The target was a putative LmbE-like protein from bacteria. Its binding site was a patch of helices and loops with a nonpolar centre and several acidic residues around the rim.

Target sequence: MSKIILVVAAHTDDEAMGCGGTIARHIAEGDEVHLLFMTDGVGSREVLAEEVIDRSSAAQQAAKILGVSSFTNLSFPDNRMDSVALLDIVKEVEVKISEIKPEIIYTHHIGDLNIDHQVTHKAVMTACRPQPGFSVKTIYAFEVLSSTEWQTSNSALFIPNVFIDITDYLPVKMDASKAYYNEMREVPHSRSLQHIELLARHRGYTVGVHAAEAFMLVREIK

Starting minibinder, 84 residues: SEEEERERKRLQRQINALDYFIDKIGEGDDPERNLEASERSYRQLKEAYEKGKGLLSEENRREVERRIRELGRAIREARRRLRR

Co-folded model of the target and the binder:
Amino acid sequence: MSKIILVVAAHTDDEAMGCGGTIARHIAEGDEVHLLFMTDGVGSREVLAEEVIDRSSAAQQAAKILGVSSFTNLSFPDNRMDSVALLDIVKEVEVKISEIKPEIIYTHHIGDLNIDHQVTHKAVMTACRPQPGFSVKTIYAFEVLSSTEWQTSNSALFIPNVFIDITDYLPVKMDASKAYYNEMREVPHSRSLQHIELLARHRGYTVGVHAAEAFMLVREIK
Amino acid sequence: SEEEERERKRLQRQINALDYFIDKIGEGDDPERNLEASERSYRQLKEAYEKGKGLLSEENRREVERRIRELGRAIREARRRLRR
């Protein structure tokens, strides 16, 4: 039977960088994938309406390339999600989970340097309190370049224990990442297309495949 | 029925994904690997169809079978272009 998947990411581009190959693999296997973005990517500065449309267009292109079933942008303040009461964020995540009834959630790692990623993780875990009849059975945490790997010694370490073979889907991951060209930087910056590909190959080689995306299993109920 | 519609949508997602893979075979630095990925995806689609076709109306079975044949032809054509 097909699975219902929800990806909860703070910013547009996090989904492609963190689990784009995994999303493409799910779709190729017949699964239903939905994206929830906590921000619209423009909330930390004054922007014109046409700038908001531009960022939505990149997310639409990436979603089309990945083959996702739907995506939703919430409007929490970009890089200031810690200024919002956690309960307000949790309630929005709960609404989406109730609508979709996902079996699997992918979200950010708690030890990530970016505060929005940390807040997103906390909101997801709170929304996924395992009550009777709750739909979510598995929660994975993904890594995002120029964020997760910049964690400090006082943070929980990202130590992956789940590897998803994306050898066949690395081209799709790279195409989705290219849709976010305005967010990409040149080598030797961590947020470069070359580094995104290098990370996928590195993770693959550590488990004997040509490319993989790595995750930490947060919780699984069987 | 709701069960039939779910199965039809699942197959359509796999068809769309394969259509994308085929379109991209010639891109990047390893077209041969992209072709092999398309062939694996094609086998996955055929297996999924065989397992689930009993849930589909005759009309929907005919349409999915038509799409599978089209995708198979596209893959064979892509293989020929790669070998020229």
């Amino acid at each position: 039977m097909s699975k219902i998947i929800l990806v909860v990411a703070a910013h547009t581009d996090d989904e492609a960088m963190g689990c784009g190959g995994t999303i493409a693999r799910h779709i190729a296997e017949g699964d239903e994938v939905h994206l929830l973005f906590m921000t619209d990517g423009v909330g930390s500065r004054e922007v014109l309406a046409e700038e908001v449309i531009d960022r939505s267009s990149a997310a639409q292109q990436a979603a089309k390339i990945l083959g996702v079933s739907s995506f939703t942008n919430l409007s929490f303040p970009d890089n200031r999600m810690d200024s919002v009461a956690l309960l307000d964020i949790v309630k929005e995540v709960e609404v989406k989970i109730s609508e979709i009834k996902p079996e699997i959630i992918y979200t950010h790692h708690i030890g990530d340097l970016n505060i929005d990623h940390q807040v997103t993780h906390k909101a997801v875990m709170t929304a996924c309190r395992p009550q009777p009849g709750f739909s979510v059975k598995t929660i994975y945490a993904f890594e995002v370049l120029s964020s997760t790997e910049w964690q400090t010694s006082n943070s929980a370490l990202f130590i992956p224990n789940v590897f998803i073979d994306i050898t066949d889907y690395l081209p799709v991951k790279m195409d989705a990442s290219k849709a976010y060209y305005n967010e990409m930087r040149e080598v030797p910056h961590s947020r470069s297309l070359q580094h995104i590909e290098l990370l996928a190959r590195h993770r693959g080689y550590t488990v004997g495949v040509h490319a993989a995306e790595a995750f930490m299993l947060v919780r699984e109920i069987k | 029925s709701e069960e039939e519609e779910r199965e039809r949508k699942r197959l359509q997602r796999q068809i769309n994904a394969l259509d994308y893979f085929i379109d991209k075979i010639g891109e990047g630095d390893d077209p041969e690997r992209n072709l092999e990925a398309s062939e694996r995806s094609y086998r996955q689609l055929k297996e999924a169809y065989e397992k689930g076709k009993g849930l589909l109306s005759e009309e929907n079975r005919r349409e999915v079978e038509r799409r599978i044949r089209e995708l198979g032809r596209a893959i064979r054509e892509a293989r020929r272009r790669l070998r020229r």

At the outset, binder helix 1 lay across target I27–E32, I65, Y169, V172 and D175, while helix 2 met target D168 and H210. All structures and binding outcomes described here were computed, and none was measured.

The swaps F21→Y and A37→S were predicted to weaken binding relative to the start. Binder F21, on helix 1, had rested against target Y169 and V172, and A37, on helix 2, against target D168. Both swaps added a hydroxyl at a packed position, and the binder could no longer be placed reliably.

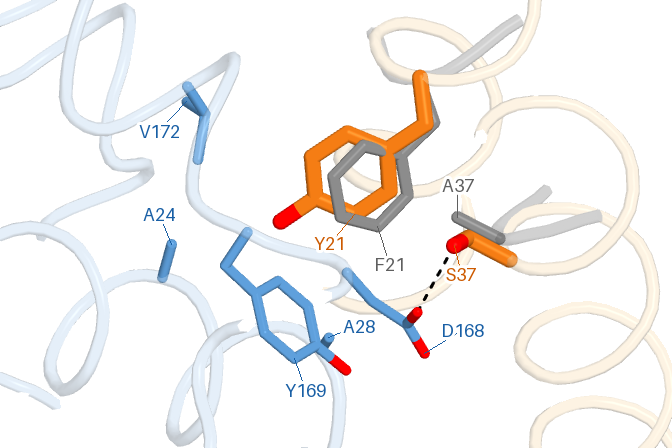
F21→Y and A37→S near target D168, Y169 and V172, with old side chains gray, new ones orange and target residues blue. These views use one predicted model apiece and draw its polar contacts as dashes; only those that persist from model to model count as bonds in the text.

Carrying A37→S alone, the design was expected to bind more weakly than the running best, still the starting sequence. Again no dependable pose emerged, suggesting that even a small polar addition beside target D168 was unwelcome.

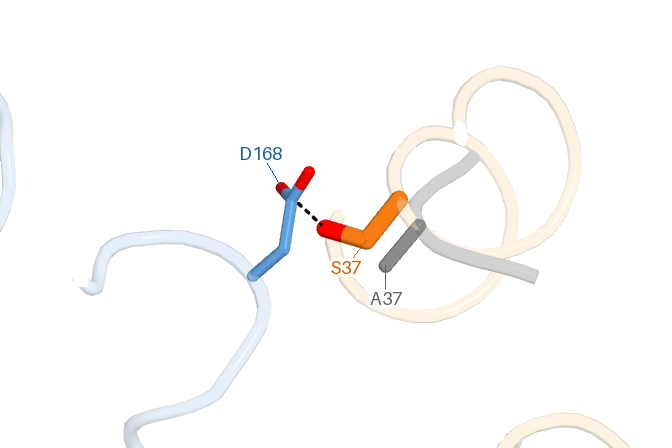
A37→S beside target D168.

The predicted affinity of the A17→F, R33→Q variant rose far above the running best, and both swaps were kept. On helix 1, alanine had only grazed target I27 and A28, whereas phenylalanine packed against A28, Y169 and V172. On helix 2, glutamine loosened the contact with target H210. Covering nonpolar surface may have helped, although the swaps were not separated.

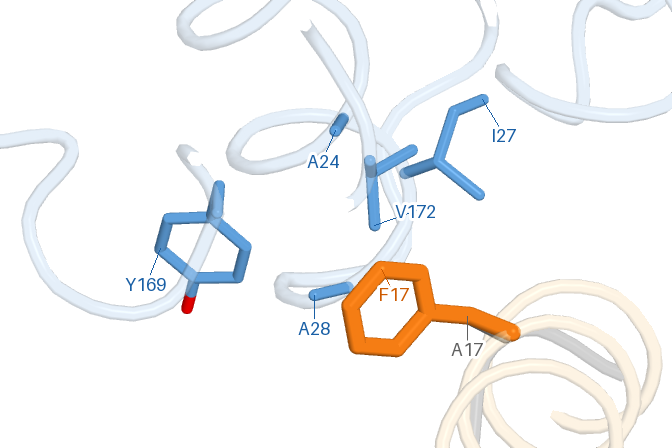
A17→F among target A28, Y169 and V172.

Modelling suggested that F21→Y, A37→S and A74→E weakened binding, so they were dropped. Binder Y21 retained packing against target P171 and V172, and both new hydroxyls hydrogen-bonded to target D168. Position 74, on helix 3, made no lasting target contact. These contacts did not explain the loss.

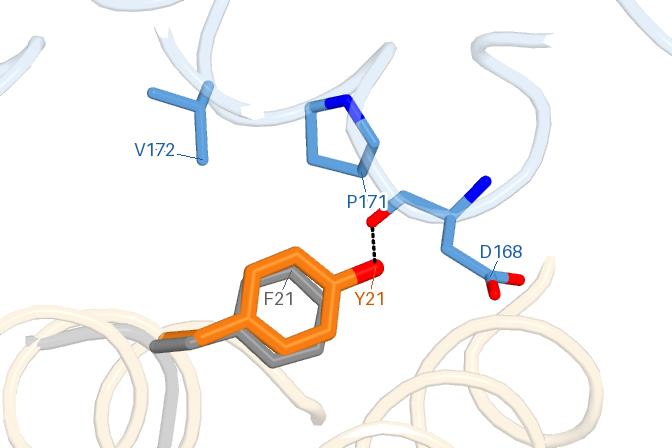
F21→Y with target D168, P171 and V172.

With D19→M, Q33→R and Q44→L, the design was computed to bind more strongly and became the running best. The restored binder R33 hydrogen-bonded to target H210, despite the nearby positive charge of target R201. On helix 2, position 44 exchanged target E29 for A28, a suitably nonpolar partner for leucine. Position 19 had no steady target contact before or after, and no single swap could be credited.

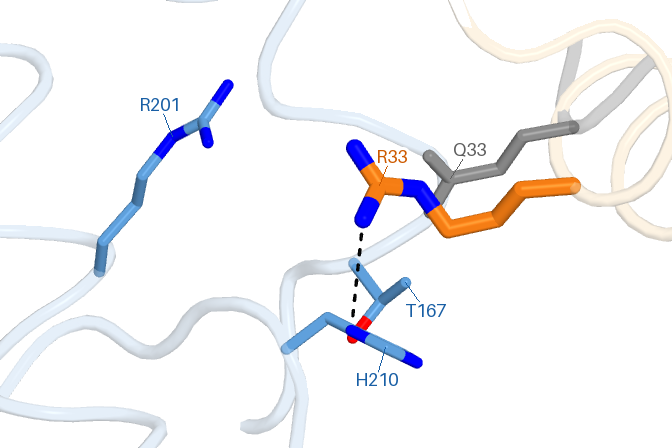
Q33→R near target T167, R201 and H210.

The Q14→R, R33→E variant's modelled affinity sank far below the running best. On helix 1, R14 preserved glutamine's hydrogen bond to the target A28 backbone, but binder E33 only brushed target H210. Losing that hydrogen bond and packing may have outweighed any relief of repulsion from target R201.

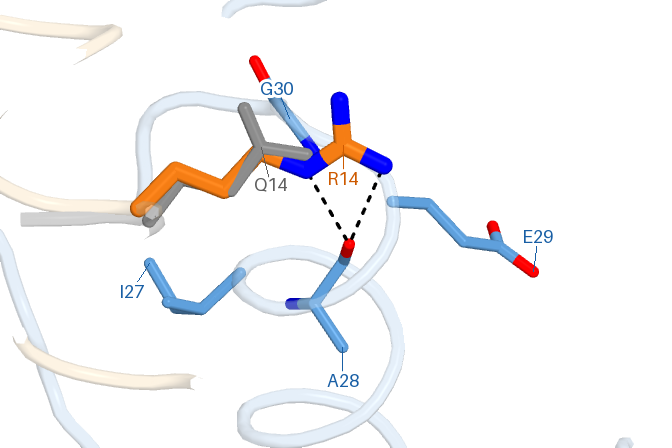
Q14→R beside target A28, E29 and G30.

The prediction for R6→Q and F17→E was much weaker binding, with no reliable pose. The helix 1 swaps removed a salt bridge to target E32 and put a charge where phenylalanine had met target A24, I27, A28, L66 and V172. Burying a carboxylate there would probably be costly.

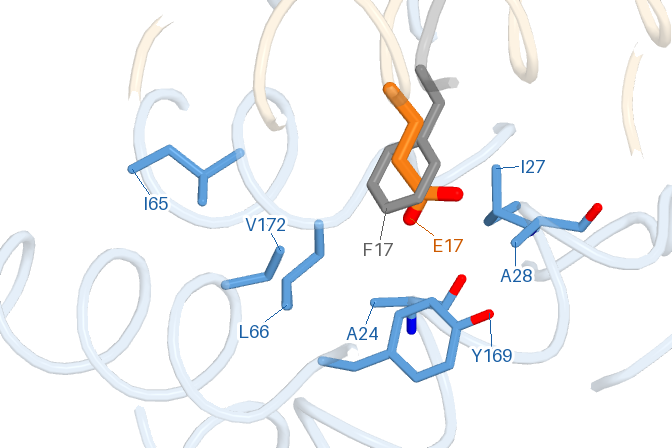
F17→E amid target A24, I27, A28, L66 and V172.

Bearing A37→Y and L44→Y, the binder was expected to be far weaker than the running best. Its A37 and L44 had sat against target D168 and A28, respectively. Two bulky rings may have crowded helix 2 away, but the pose was too uncertain to tell.

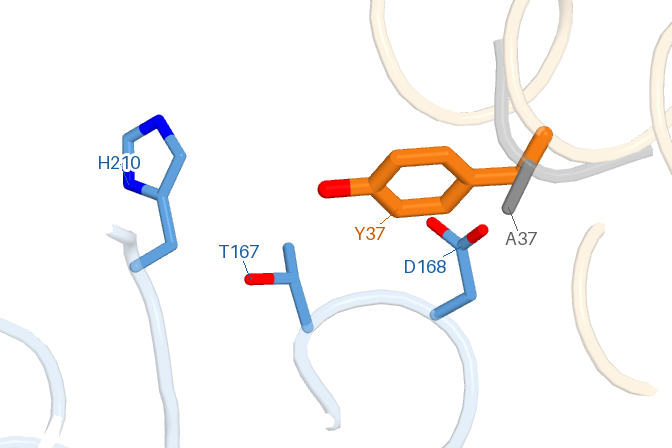
A37→Y near target T167, D168 and H210.

The computed affinity of the Q14→R, R33→Y variant fell far short of the running best. Binder Y33 gave up target H210 for a backbone hydrogen bond to T167 and packing on T167, L170 and P171. Binder R14 again added contact with target E29. Since both designs containing R14 also altered position 33, either swap could have been responsible.

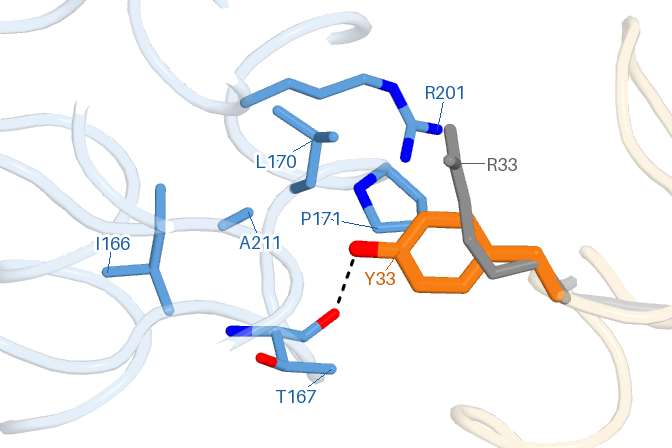
R33→Y near target T167, L170 and P171, with the old binder overlaid on the new pose.

Together, R10→L and R40→G were predicted to weaken binding greatly. On helix 1, leucine still touched target E32 but lost arginine's hydrogen bond to the target G30 backbone. On helix 2, glycine removed the salt bridge to target D168 and may also have destabilized the helix.

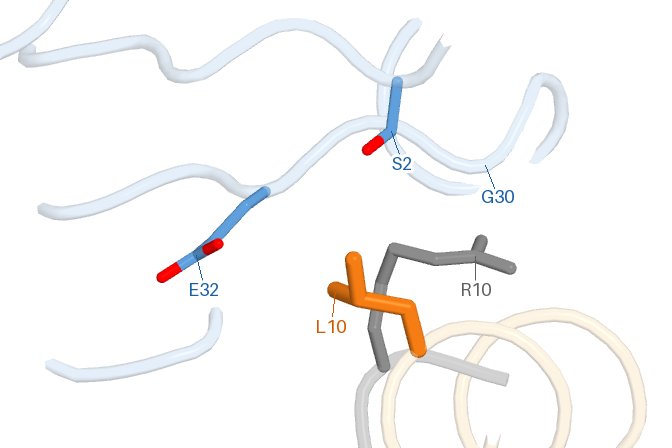
R10→L with target S2, G30 and E32.

Carrying A37→Q and L44→F, the design was modelled as a far weaker binder than the running best. The pose shifted: position 37 left target D168 to hydrogen-bond with the A28 backbone, and position 44 moved from target A28 to E29. Binder R6 lost its salt bridge and R10 its hydrogen bond, suggesting that the larger side chains did not fit the earlier arrangement.

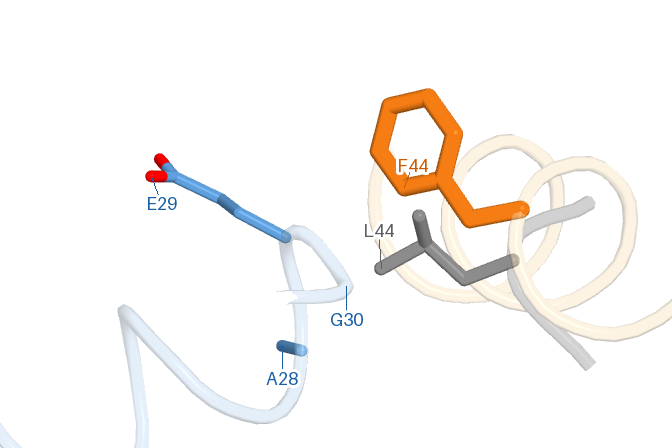
L44→F near target A28, E29 and G30, with the old binder overlaid on the new pose.

The F21→Y, S41→L variant's predicted affinity exceeded that of the running best, and both swaps were carried forward. The ring at position 21 kept target V172 and traded D168 for I65. On helix 2, leucine reached target Y169, where serine had made no steady contact. This added nonpolar packing plausibly helped, though neither swap was tested alone.

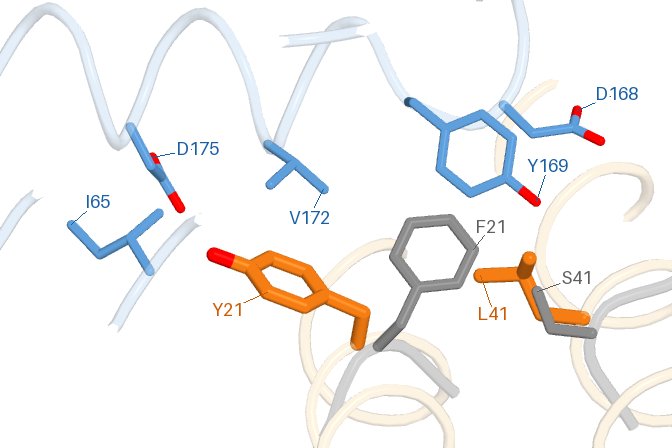
F21→Y and S41→L with target I65, D168, Y169 and V172.

The swaps R6→K, F17→M and R40→F were expected to weaken binding and were not kept. The shorter binder K6 scarcely reached target E32, and F40 lay against target D168 without pairing with its charge, so both salt bridges disappeared. Binder M17 touched target I27 and G67, covering less of the nonpolar patch than phenylalanine had.

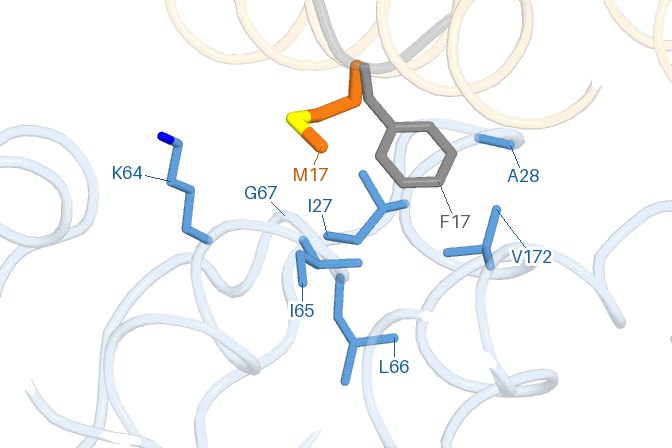
F17→M near target I27, L66, G67 and V172.

With F17→A alone, the design was predicted to bind more strongly and became the running best. Alanine surrendered the ring's broad packing and only skimmed target I27 and G67. However, binder Y21 gained target A24, while binder Y20 gained packing on target I65 and a hydrogen bond to D175. Phenylalanine, part of an earlier gain, may have become an obstacle once Y21 and L41 were present.

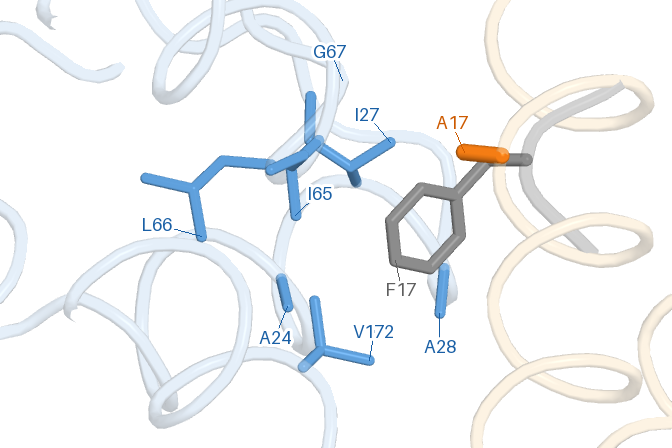
F17→A among target A24, I27, A28, L66 and G67.

The modelled affinity of the R6→E, A17→G, K24→F variant dropped far below the running best. Charge reversal at position 6 ended the salt bridge to target E32, and F24, also on helix 1, lost lysine's bridge to target D175. Glycine changed little at the interface but may have loosened the helix.

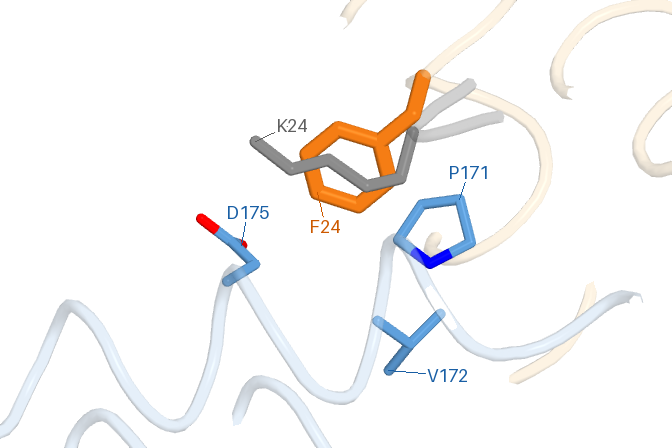
K24→F beside target P171, V172 and D175.

Computation indicated that Q14→L and A37→I weakened binding. Leucine packed against target A28 but could not replace glutamine's hydrogen bond to its backbone, and binder R10 lost its bond to target G30. Isoleucine added target T167 to the D168 contact, apparently without compensating.

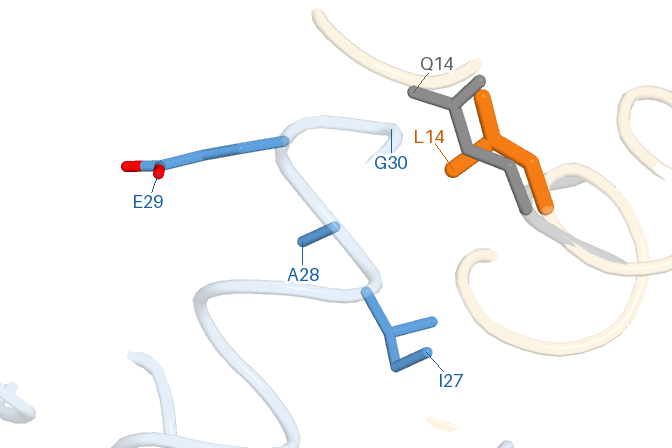
Q14→L near target A28, E29 and G30.

Bearing R13→Y, L18→Y and Y21→P, the binder was predicted to be far weaker than the running best. Its R13 had touched target S69, L18 had touched A28, and Y21 had covered the nonpolar centre while hydrogen-bonding to the target L66 backbone. The variant adopted a different pose, with P21 against target A49 and V52. Proline removed the central ring and probably distorted helix 1.

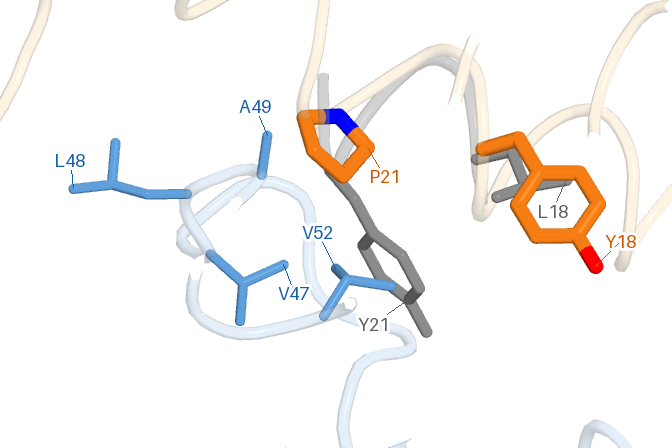
Y21→P and L18→Y with target V47, L48, A49 and V52, the old binder overlaid on the new pose.

The R40→A variant's expected affinity fell below the running best. Alanine hardly reached target D168, and this isolated swap suggested that arginine's salt bridge there contributed in its own right.

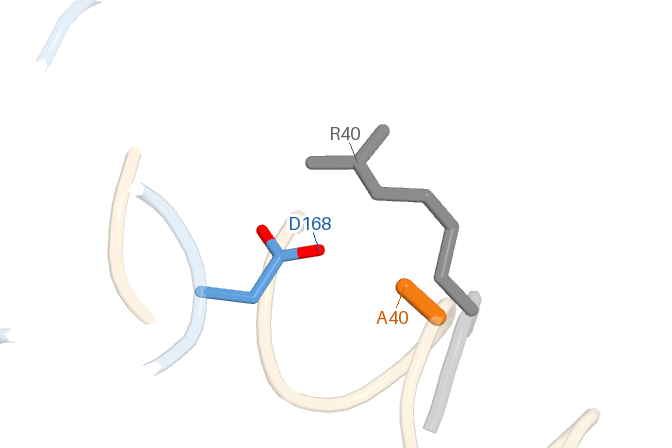
R40→A beside target D168.

The best design overall was the one produced by F17→A. It differed from the start by D19→M, F21→Y, S41→L and Q44→L, and was predicted to bind far more strongly, through a confidently modelled interface.

Final sequence: SEEEERERKRLQRQINALMYYIDKIGEGDDPERNLEASERLYRLLKEAYEKGKGLLSEENRREVERRIRELGRAIREARRRLRR

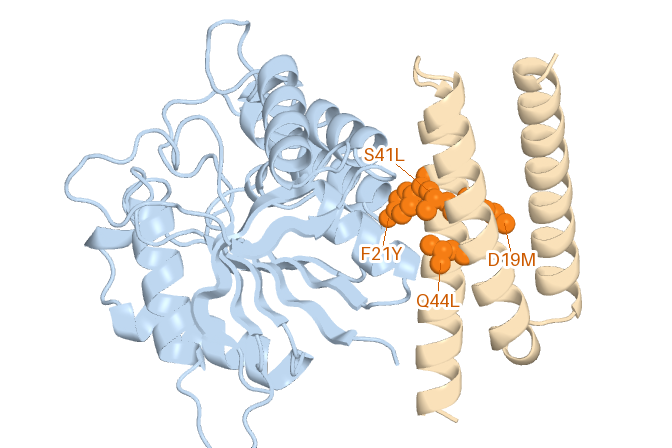
The final complex, with the target pale blue, the binder pale orange and side chains that differ from the start as orange spheres.

The predictions favored a binder with a nonpolar centre and polar anchors around it. Binder Y21 covered target A24, A28, L66, Y169 and V172 and bonded to the L66 backbone, flanked by binder Y20 on target I65 and D175, L18 on target A28, and L41 on target Y169. Around the rim, the favored designs paired basic binder R6, K24 and R40 with target E32, D175 and D168, respectively. They also kept the hydrogen bonds from binder R10 and Q14 to the target G30 and A28 backbones, and from R33 to target H210.

Alanine was preferred at binder position 37 and, once Y21 and L41 were in place, at position 17. Although most swaps were assessed in combination, the predictions argued against removing the rim's salt bridges or hydrogen bonds, placing a charge in the nonpolar centre, enlarging position 37, putting an aromatic ring at 44, or introducing glycine or proline into the contacting helices.